The target was the bacterial large ribosomal subunit protein uL24.

Target sequence: MAEQTKYQVKCKLVKGDEVVVLTGKSKGETGKIDRVSRKSGKVYVGGVNLAKRHTRPGTTSEEGGILDKAMPLDISNVALVDPKTKKPTRVGYKLQDGKKVRFAKASGTVLS

Starting nanobody binder, numbered sequentially along the chain: EVQLVESGGGLVQAGGSLRLSCVASGIIVSKNSLAWYRQPPGNERDWVATINKVVIIEADSVKGRFTVSRDNAKNTLYLQMNSLEPEDTATYYCWDRQNRIWGQGTLVTVSS

Co-folded model of the target and the binder:
């Protein structure tokens, strides 16, 4: 294992951002970010990267079954969808009314 | 009942163009997340393009050559394919994410 870093993975994506998956088995799928794990460099996107998972009898029903569970994606494998152009974009920062805000670089649209 | 019917495939020489159509019934094209996938001979399906209310995106492998669009009045999804290459030879499928329904596919053959 390489030397332990002192920093979490830097990430400009936040919960609620609409993203598209660029690589992997879920490539082409879109959804809103449910959670960002900066420690692991992962994101969870609603309805994306689902894996079947056996459930124990008695947890959600009387019989066990197979349920879809969202599995994490690498942050580098998703891109923010620009709300104006509807295309993938990088995220930047700028000052608006003296506040540092995120914006979609492709259109300049401020992201809340 | 949801149905997706692709058409517009055929034989075309390299450098040529085709427009694929996917006529939908049982859904409203403007409200769903729709995609084009393709399956080259002997290979798995690969994502080509996605369109929904928040995103319009083509895969990097076809970016600049293929364009996804829709005509809400005709309830139809389109894939405009320009500058076709032999590697684009595949069966092209329309997919509806909400219902997880595939069309039957339309074959595109690109000869050199």
């Amino acid at each position: 294992m390489a030397e332990q870093t002192k920093y979490q993975v830097k990430c400009k994506l936040v919960k609620g951002d609409e993203v598209v998956v660029l690589t992997g088995k879920s490539k082409g799928e879109t959804g809103k970010i449910d959670r960002v794990s900066r420690k692991s460099g992962k994101v969870y996107v609603g309805g994306v990267n689902l894996a079947k998972r056996h459930t124990r009898p008695g947890t959600t029903s009387e019989e066990g079954g197979i349920l879809d569970k969202a599995m994490p994606l690498d942050i580098s494998n998703v891109a923010l969808v620009d709300p104006k152009t509807k295309k993938p974009t990088r995220v930047g920062y700028k000052l608006q009314d003296g506040k540092k805000v995120r914006f979609a670089k492709a259109s300049g649209t401020v992201l809340s | 009942e949801v149905q997706l019917v692709e058409s517009g495939g055929g034989l075309v020489q390299a450098g040529g163009s085709l427009r694929l159509s996917c006529v939908a019934s049982g859904i409203i094209v403007s409200k769903n997340s729709l995609a084009w996938y393709r399956q080259p001979p002997g290979n798995e399906r690969d994502w080509v393009a996605t369109i929904n209310k928040v995103v319009i995106i083509e895969a990097d492998s076809v970016k600049g050559r293929f364009t996804v669009s829709r005509d809400n009045a005709k309830n139809t999804l389109y894939l405009q394919m320009n500058s076709l290459e032999p590697e684009d030879t595949a069966t092209y499928y329309c997919w509806d994410r909400q219902n997880r329904i595939w069309g039957q596919g339309t074959l595109v053959t690109v000869s050199s």

Structures and binding changes alike came from a model's predictions for each variant, not from measurement.

The first design changed E to Q at position 58, in the binder's CDR2, and predicted affinity held about steady. The edit removed a negative charge while keeping the side chain's size. Neither the starting binder nor this variant could be placed reliably on the target, so the start remained the running best.

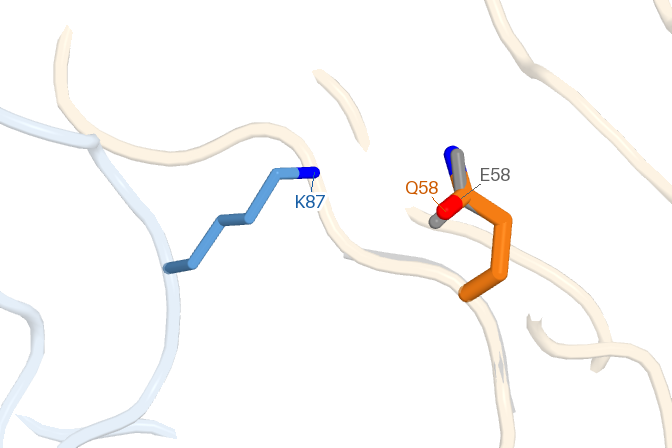
E to Q at position 58 near target K87, with the old side chain in gray, the new one in orange and target residues in blue. Throughout, dashed lines are the polar contacts of just the one model drawn; the text counts only contacts that most of the models share.

With I to R at position 57, also in CDR2, the complex was predicted to be looser than with the running best. A long, charged side chain replaced a hydrophobic one, but with the binding mode uncertain on both sides, no contact explained the decline.

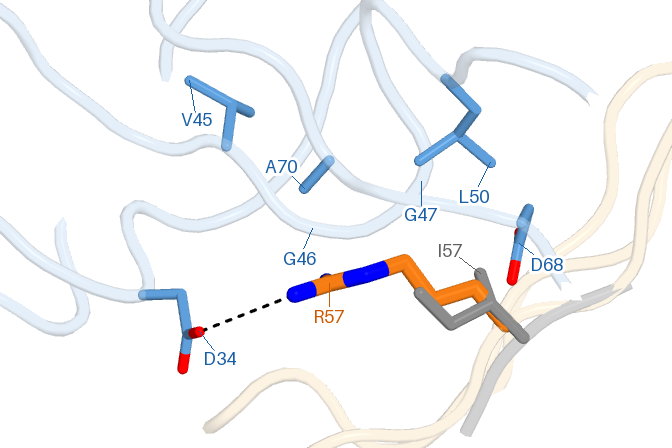
I to R at position 57, with the old binder laid onto the new pose, near target residues including D34, V45, L50 and D68.

Introduced together, I to F at position 57 and R to L at position 97, in CDR3, were a predicted setback for binding. One added an aromatic ring and the other removed a positive charge. The pose stayed unresolved, and the loss could not be assigned to either edit.

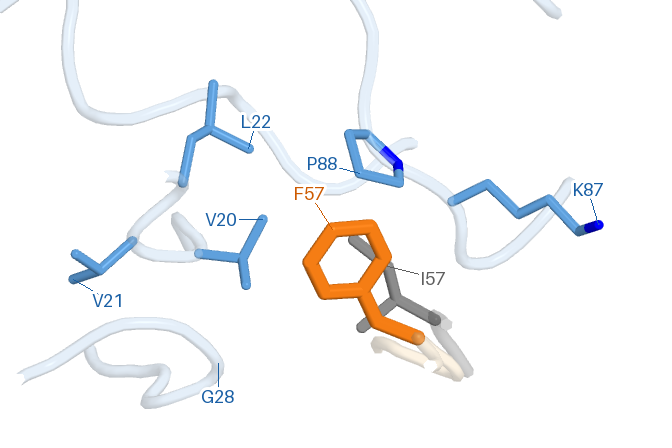
I to F at position 57, with target V20, V21, L22, G28, K87 and P88.

Engineered into the running best, E to W at position 58 loosened predicted binding. A bulky ring thus fared worse here than glutamine had, though there were still no dependable contacts to say why.

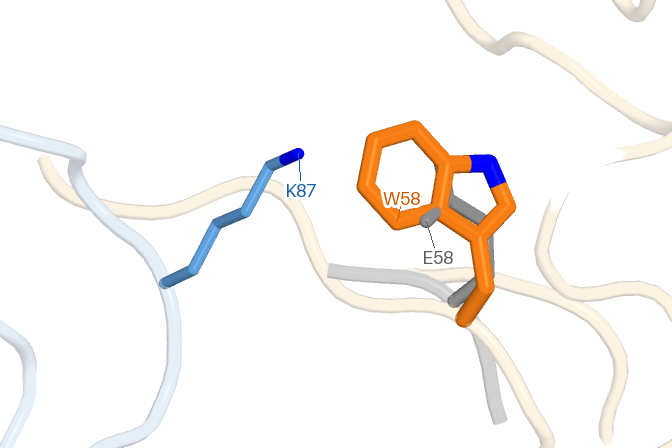
E to W at position 58, beside target K87.

Once N to T at position 52 was made in CDR2, the binder was expected to grip about as tightly as the running best. One small polar residue replaced another, the placement remained uncertain, and the edit was not kept.

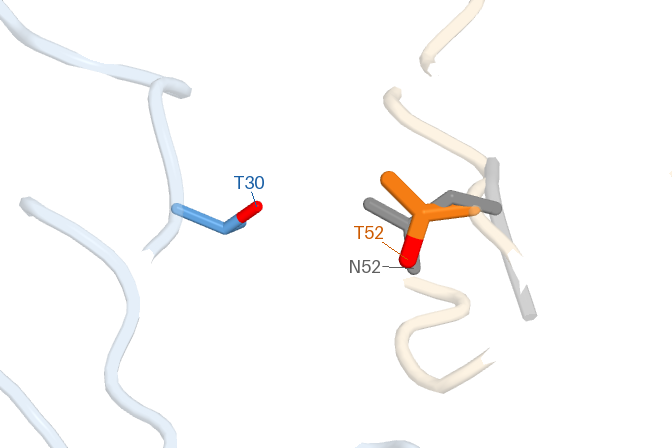
N to T at position 52, beside target T30.

For the design combining I to W at position 57 with Q to N at position 98, predicted affinity improved greatly. A defined pose emerged, with the binder's W57 lying against target V20, L22, G28 and P88. A broad indole suits such a surface, since it can cover nonpolar side chains and lie close to the backbone at a glycine. N98, in CDR3, made no consistent contact with the target. That suggested the tryptophan mattered more, but neither edit was tested alone. Both were carried forward in the new running best.

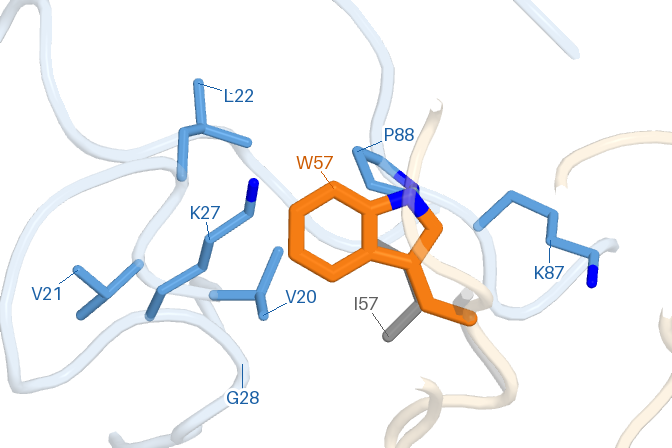
I to W at position 57, with target V20, V21, L22, K27, G28, K87 and P88.

With V to L at position 55, in CDR2, the complex was predicted to be tighter than with the running best. Valine had rested against target T30 and V81, and leucine kept both while reaching V20. The extra carbon probably filled this largely nonpolar patch of strand residues more completely. Nearby, the binder's W57 gained contact with target K27, while its V54 lost contact with V81. This design became the running best.

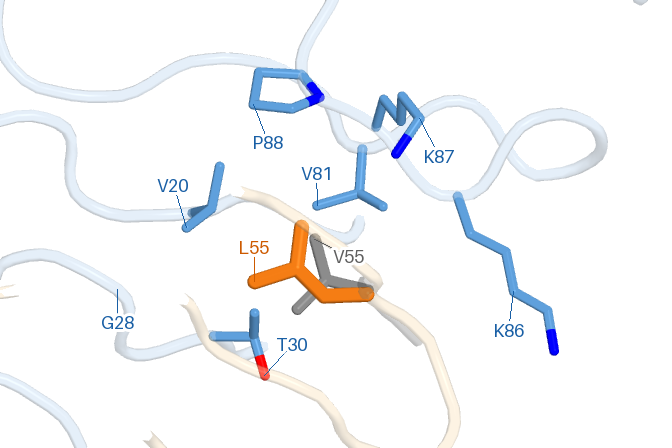
V to L at position 55, among target residues including V20, T30, V81 and P88.

Introduced alone, R to L at position 97 was a large predicted setback. The binder's arginine had lain against target E29 and formed a salt bridge with it. Leucine could offer that carboxylate no charge partner, a likely reason why the variant no longer had a dependable pose.

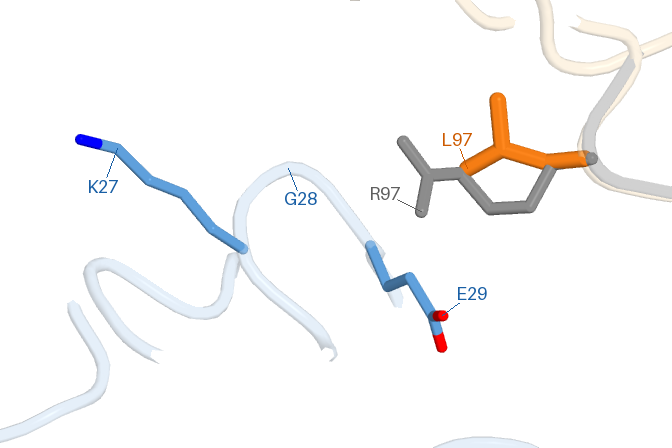
R to L at position 97, laid onto the earlier design's pose, with target K27, G28 and E29.

Engineered into the running best, V to L at position 54, in CDR2, loosened predicted binding. Valine had touched both E18 and T30 of the target, whereas leucine touched only E18, and the binder's W57 also lost its contact with K27. The shorter, beta-branched side chain seemed to fit this spot better.

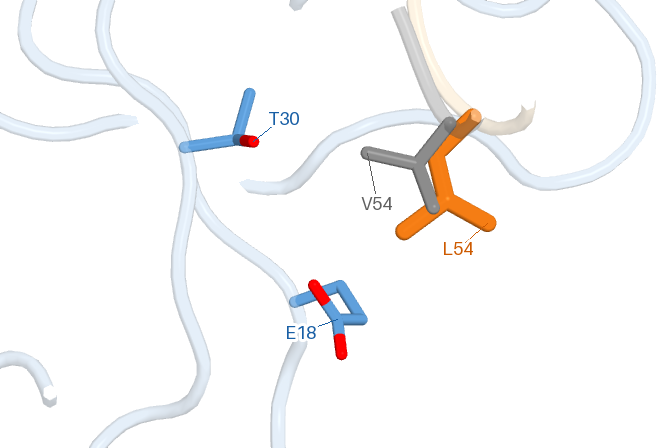
V to L at position 54, with target E18 and T30.

Once L to S at position 55 was made, the binder was expected to grip far more loosely than the running best. Leucine's contacts with target V20, T30 and V81 gave way to an uncertain pose. Serine was probably too small and polar to cover that patch.

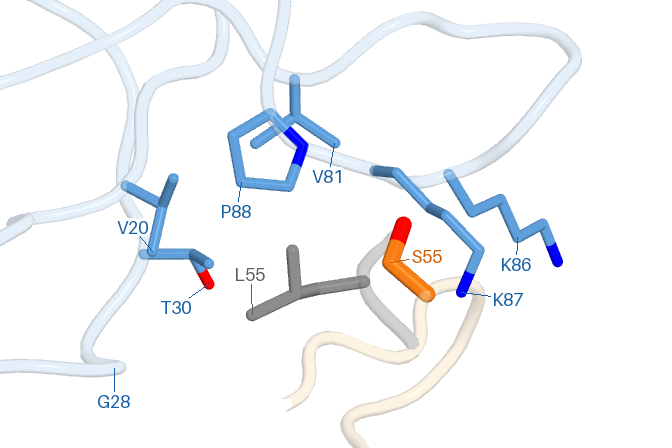
L to S at position 55, laid onto the earlier design's pose, among target residues including V20, T30 and V81.

For the design with L to N at position 55, predicted affinity declined sharply, and the binder again could not be placed reliably. Asparagine is close to leucine in size, so volume alone seemed insufficient. Its amide would be costly to bury against the target's valines, which offer no side-chain hydrogen bonds.

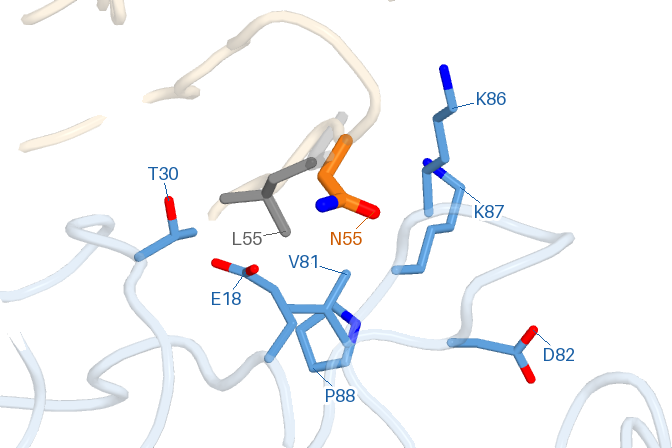
L to N at position 55, laid onto the earlier design's pose, among target residues including E18, T30, V81 and D82.

With R to G at position 97, the complex was predicted to be far looser than with the running best. Glycine made no lasting target contact, so the salt bridge to E29 vanished, and the pose shifted. CDR2 suffered too, as the binder's V54, I56 and W57 lost their packing with target T30, K86 and K27, respectively. The charge pair therefore appeared to help position the whole binder.

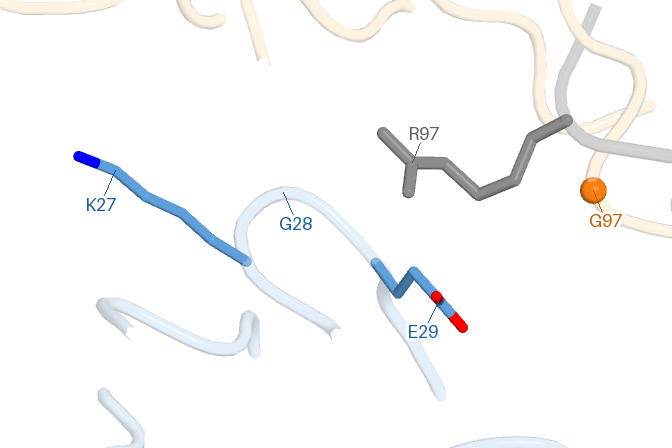
R to G at position 97, with target K27, G28 and E29.

Introduced into this binder, I to W at position 56, in CDR2, was a large predicted setback. Isoleucine had leaned against target K86 while its backbone hydrogen-bonded to K86's backbone and to K87. With tryptophan, no trustworthy pose remained. The large ring may have crowded the close approach that those bonds required.

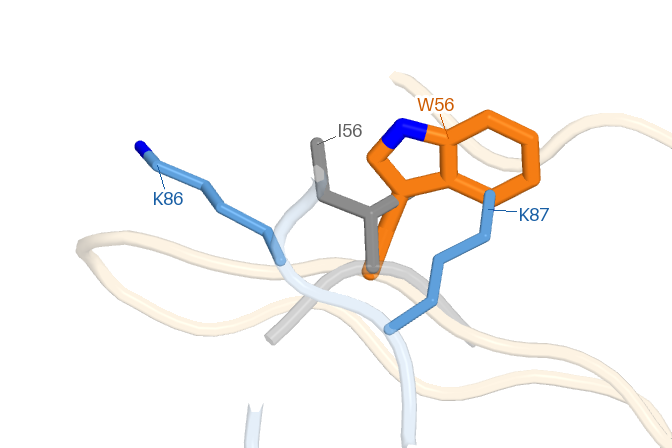
I to W at position 56, laid onto the earlier design's pose, with target K86 and K87.

Engineered in together, I to L at position 56 and R to G at position 97 roughly preserved predicted binding. L56 kept the backbone bonds to target K86 and K87 but not the packing against K86. G97 again made no lasting contact, yet this time the binder's R100 formed a salt bridge with target E29. That substitute plausibly explained why losing R97 was tolerated here, although how the leucine might have enabled it was unclear. The running best stayed unchanged.

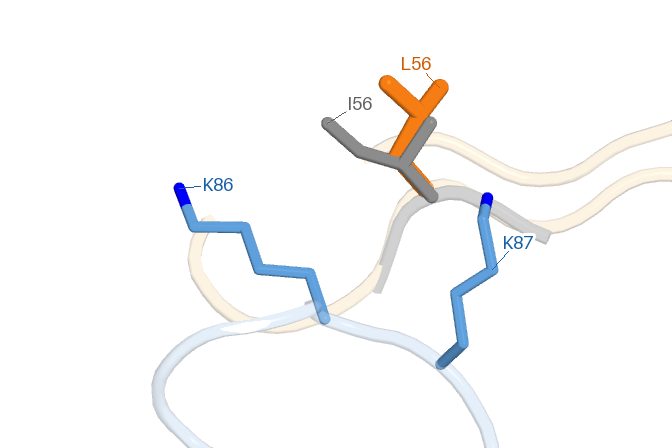
I to L at position 56, with target K86 and K87.

Once T to S at position 50 and W to R at position 57 were made, both in CDR2, the binder was expected to grip far more loosely than the running best. T50 had only grazed target G28, whereas W57 had spread across V20, L22, K27, G28 and P88. The variant had no settled pose. Trading the ring for a charge on a mostly nonpolar surface was the likelier cause, though the pairing left that unproven.

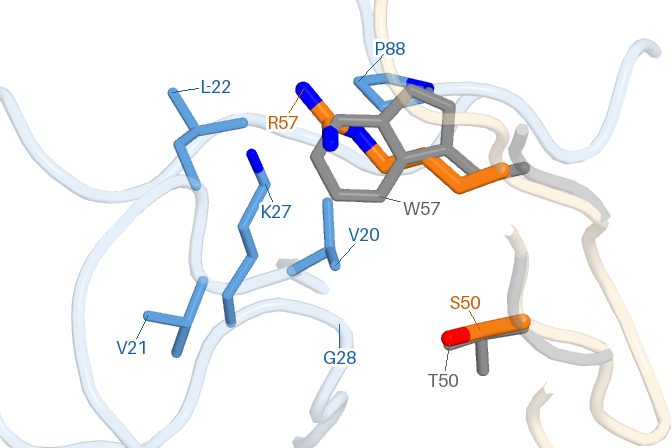
W to R at position 57 and T to S at position 50, laid onto the earlier design's pose, with target residues including V20, L22, G28 and P88.

For the design with I to A at position 56, predicted affinity declined sharply. Alanine retained the backbone hydrogen bonds to target K86 and K87 but lost the packing against K86. Leucine had shown the same contacts without an overall penalty in its paired design, so that loss was an incomplete explanation. A methyl group may simply have been too small to support this stretch of CDR2.

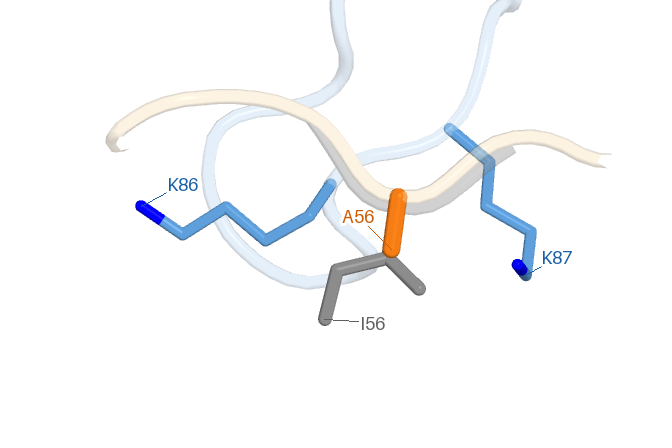
I to A at position 56, with target K86 and K87.

With I to Q at position 56, the complex was predicted to be tighter than with the running best. Glutamine kept the same backbone bonds and, like alanine, gave up the packing against target K86, while the binder's W57 lost contact with K27. The contacts thus did not explain the gain. A medium-sized, flexible polar side chain may have been more comfortable beside the two lysines. This design became the running best.

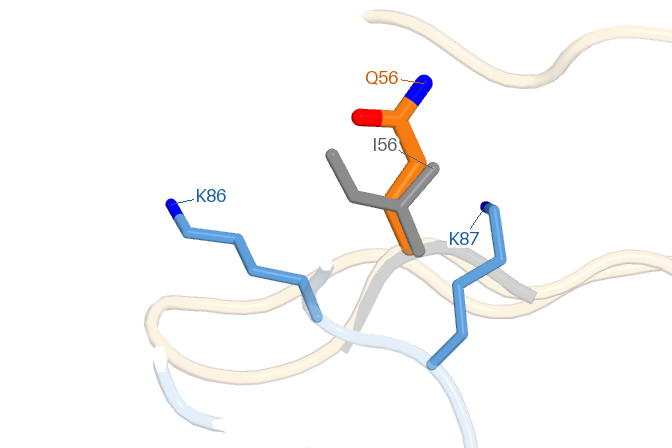
I to Q at position 56, with target K86 and K87.

Introduced into this binder, L to F at position 55 was a large predicted setback. Leucine had fitted against target V20, T30 and V81, but phenylalanine left the pose in doubt. Since the side chain stayed hydrophobic, the likely problem was a ring too large or rigid for the space.

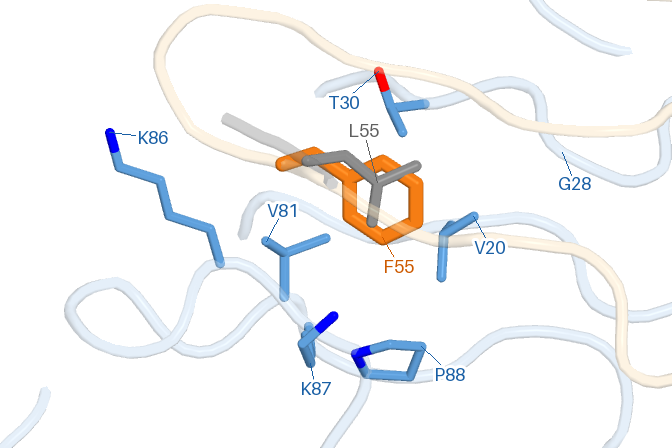
L to F at position 55, among target residues including V20, T30, V81 and P88.

Engineered into the running best, L to D at position 55 greatly loosened predicted binding, and no reliable pose remained. Burying a carboxylate against target V20 and V81 would mean shedding water without a compensating charge, consistent with the losses for serine and asparagine.

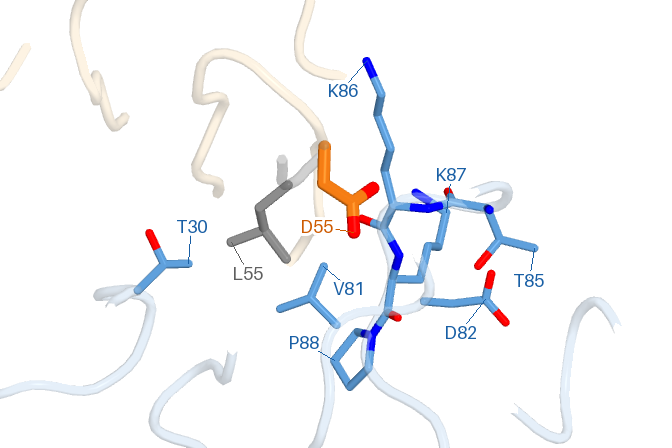
L to D at position 55, laid onto the earlier design's pose, among target residues including T30, V81, D82 and K86.

The best design overall carried V to L at position 55, I to Q at position 56, I to W at position 57 and Q to N at position 98. It was predicted to bind far better than the start, with moderate confidence in the modelled interface.

Final sequence: EVQLVESGGGLVQAGGSLRLSCVASGIIVSKNSLAWYRQPPGNERDWVATINKVLQWEADSVKGRFTVSRDNAKNTLYLQMNSLEPEDTATYYCWDRNNRIWGQGTLVTVSS

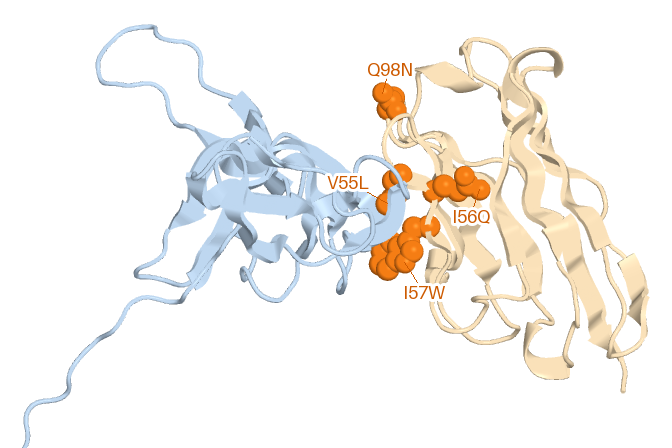
The whole final complex, with the target in pale blue, the binder in pale orange and the side chains that differ from the start as orange spheres.

The predictions favored an interface carried by the binder's CDR2 and steadied by a charge from CDR3. They favored tryptophan at position 57, over target V20, L22, G28 and P88, though it was only introduced alongside N98. Position 55 needed a medium aliphatic side chain against target V20, T30 and V81, with leucine ahead of valine. Position 54 preferred valine to leucine beside target E18 and T30. At position 56, where the binder's backbone bonded to target K86 and K87, medium-sized side chains were favored and glutamine did best. Target E29 called for a positive partner, supplied in the final model by the binder's R97, which also hydrogen-bonded to the backbone of target G47.

Around that core, the binder's framework W47 rested on target K27 and G28, and its T50, N52 and K53 hydrogen-bonded to target G28, T30 and K86, respectively. Its E58 formed a salt bridge with target K87. These supporting contacts were less well tested, as positions 52 and 58 were varied only before a pose emerged. The predictions argued against polar, charged or aromatic residues at position 55, very small or very bulky ones at 56, arginine at 57, and any edit that left target E29 without a basic partner.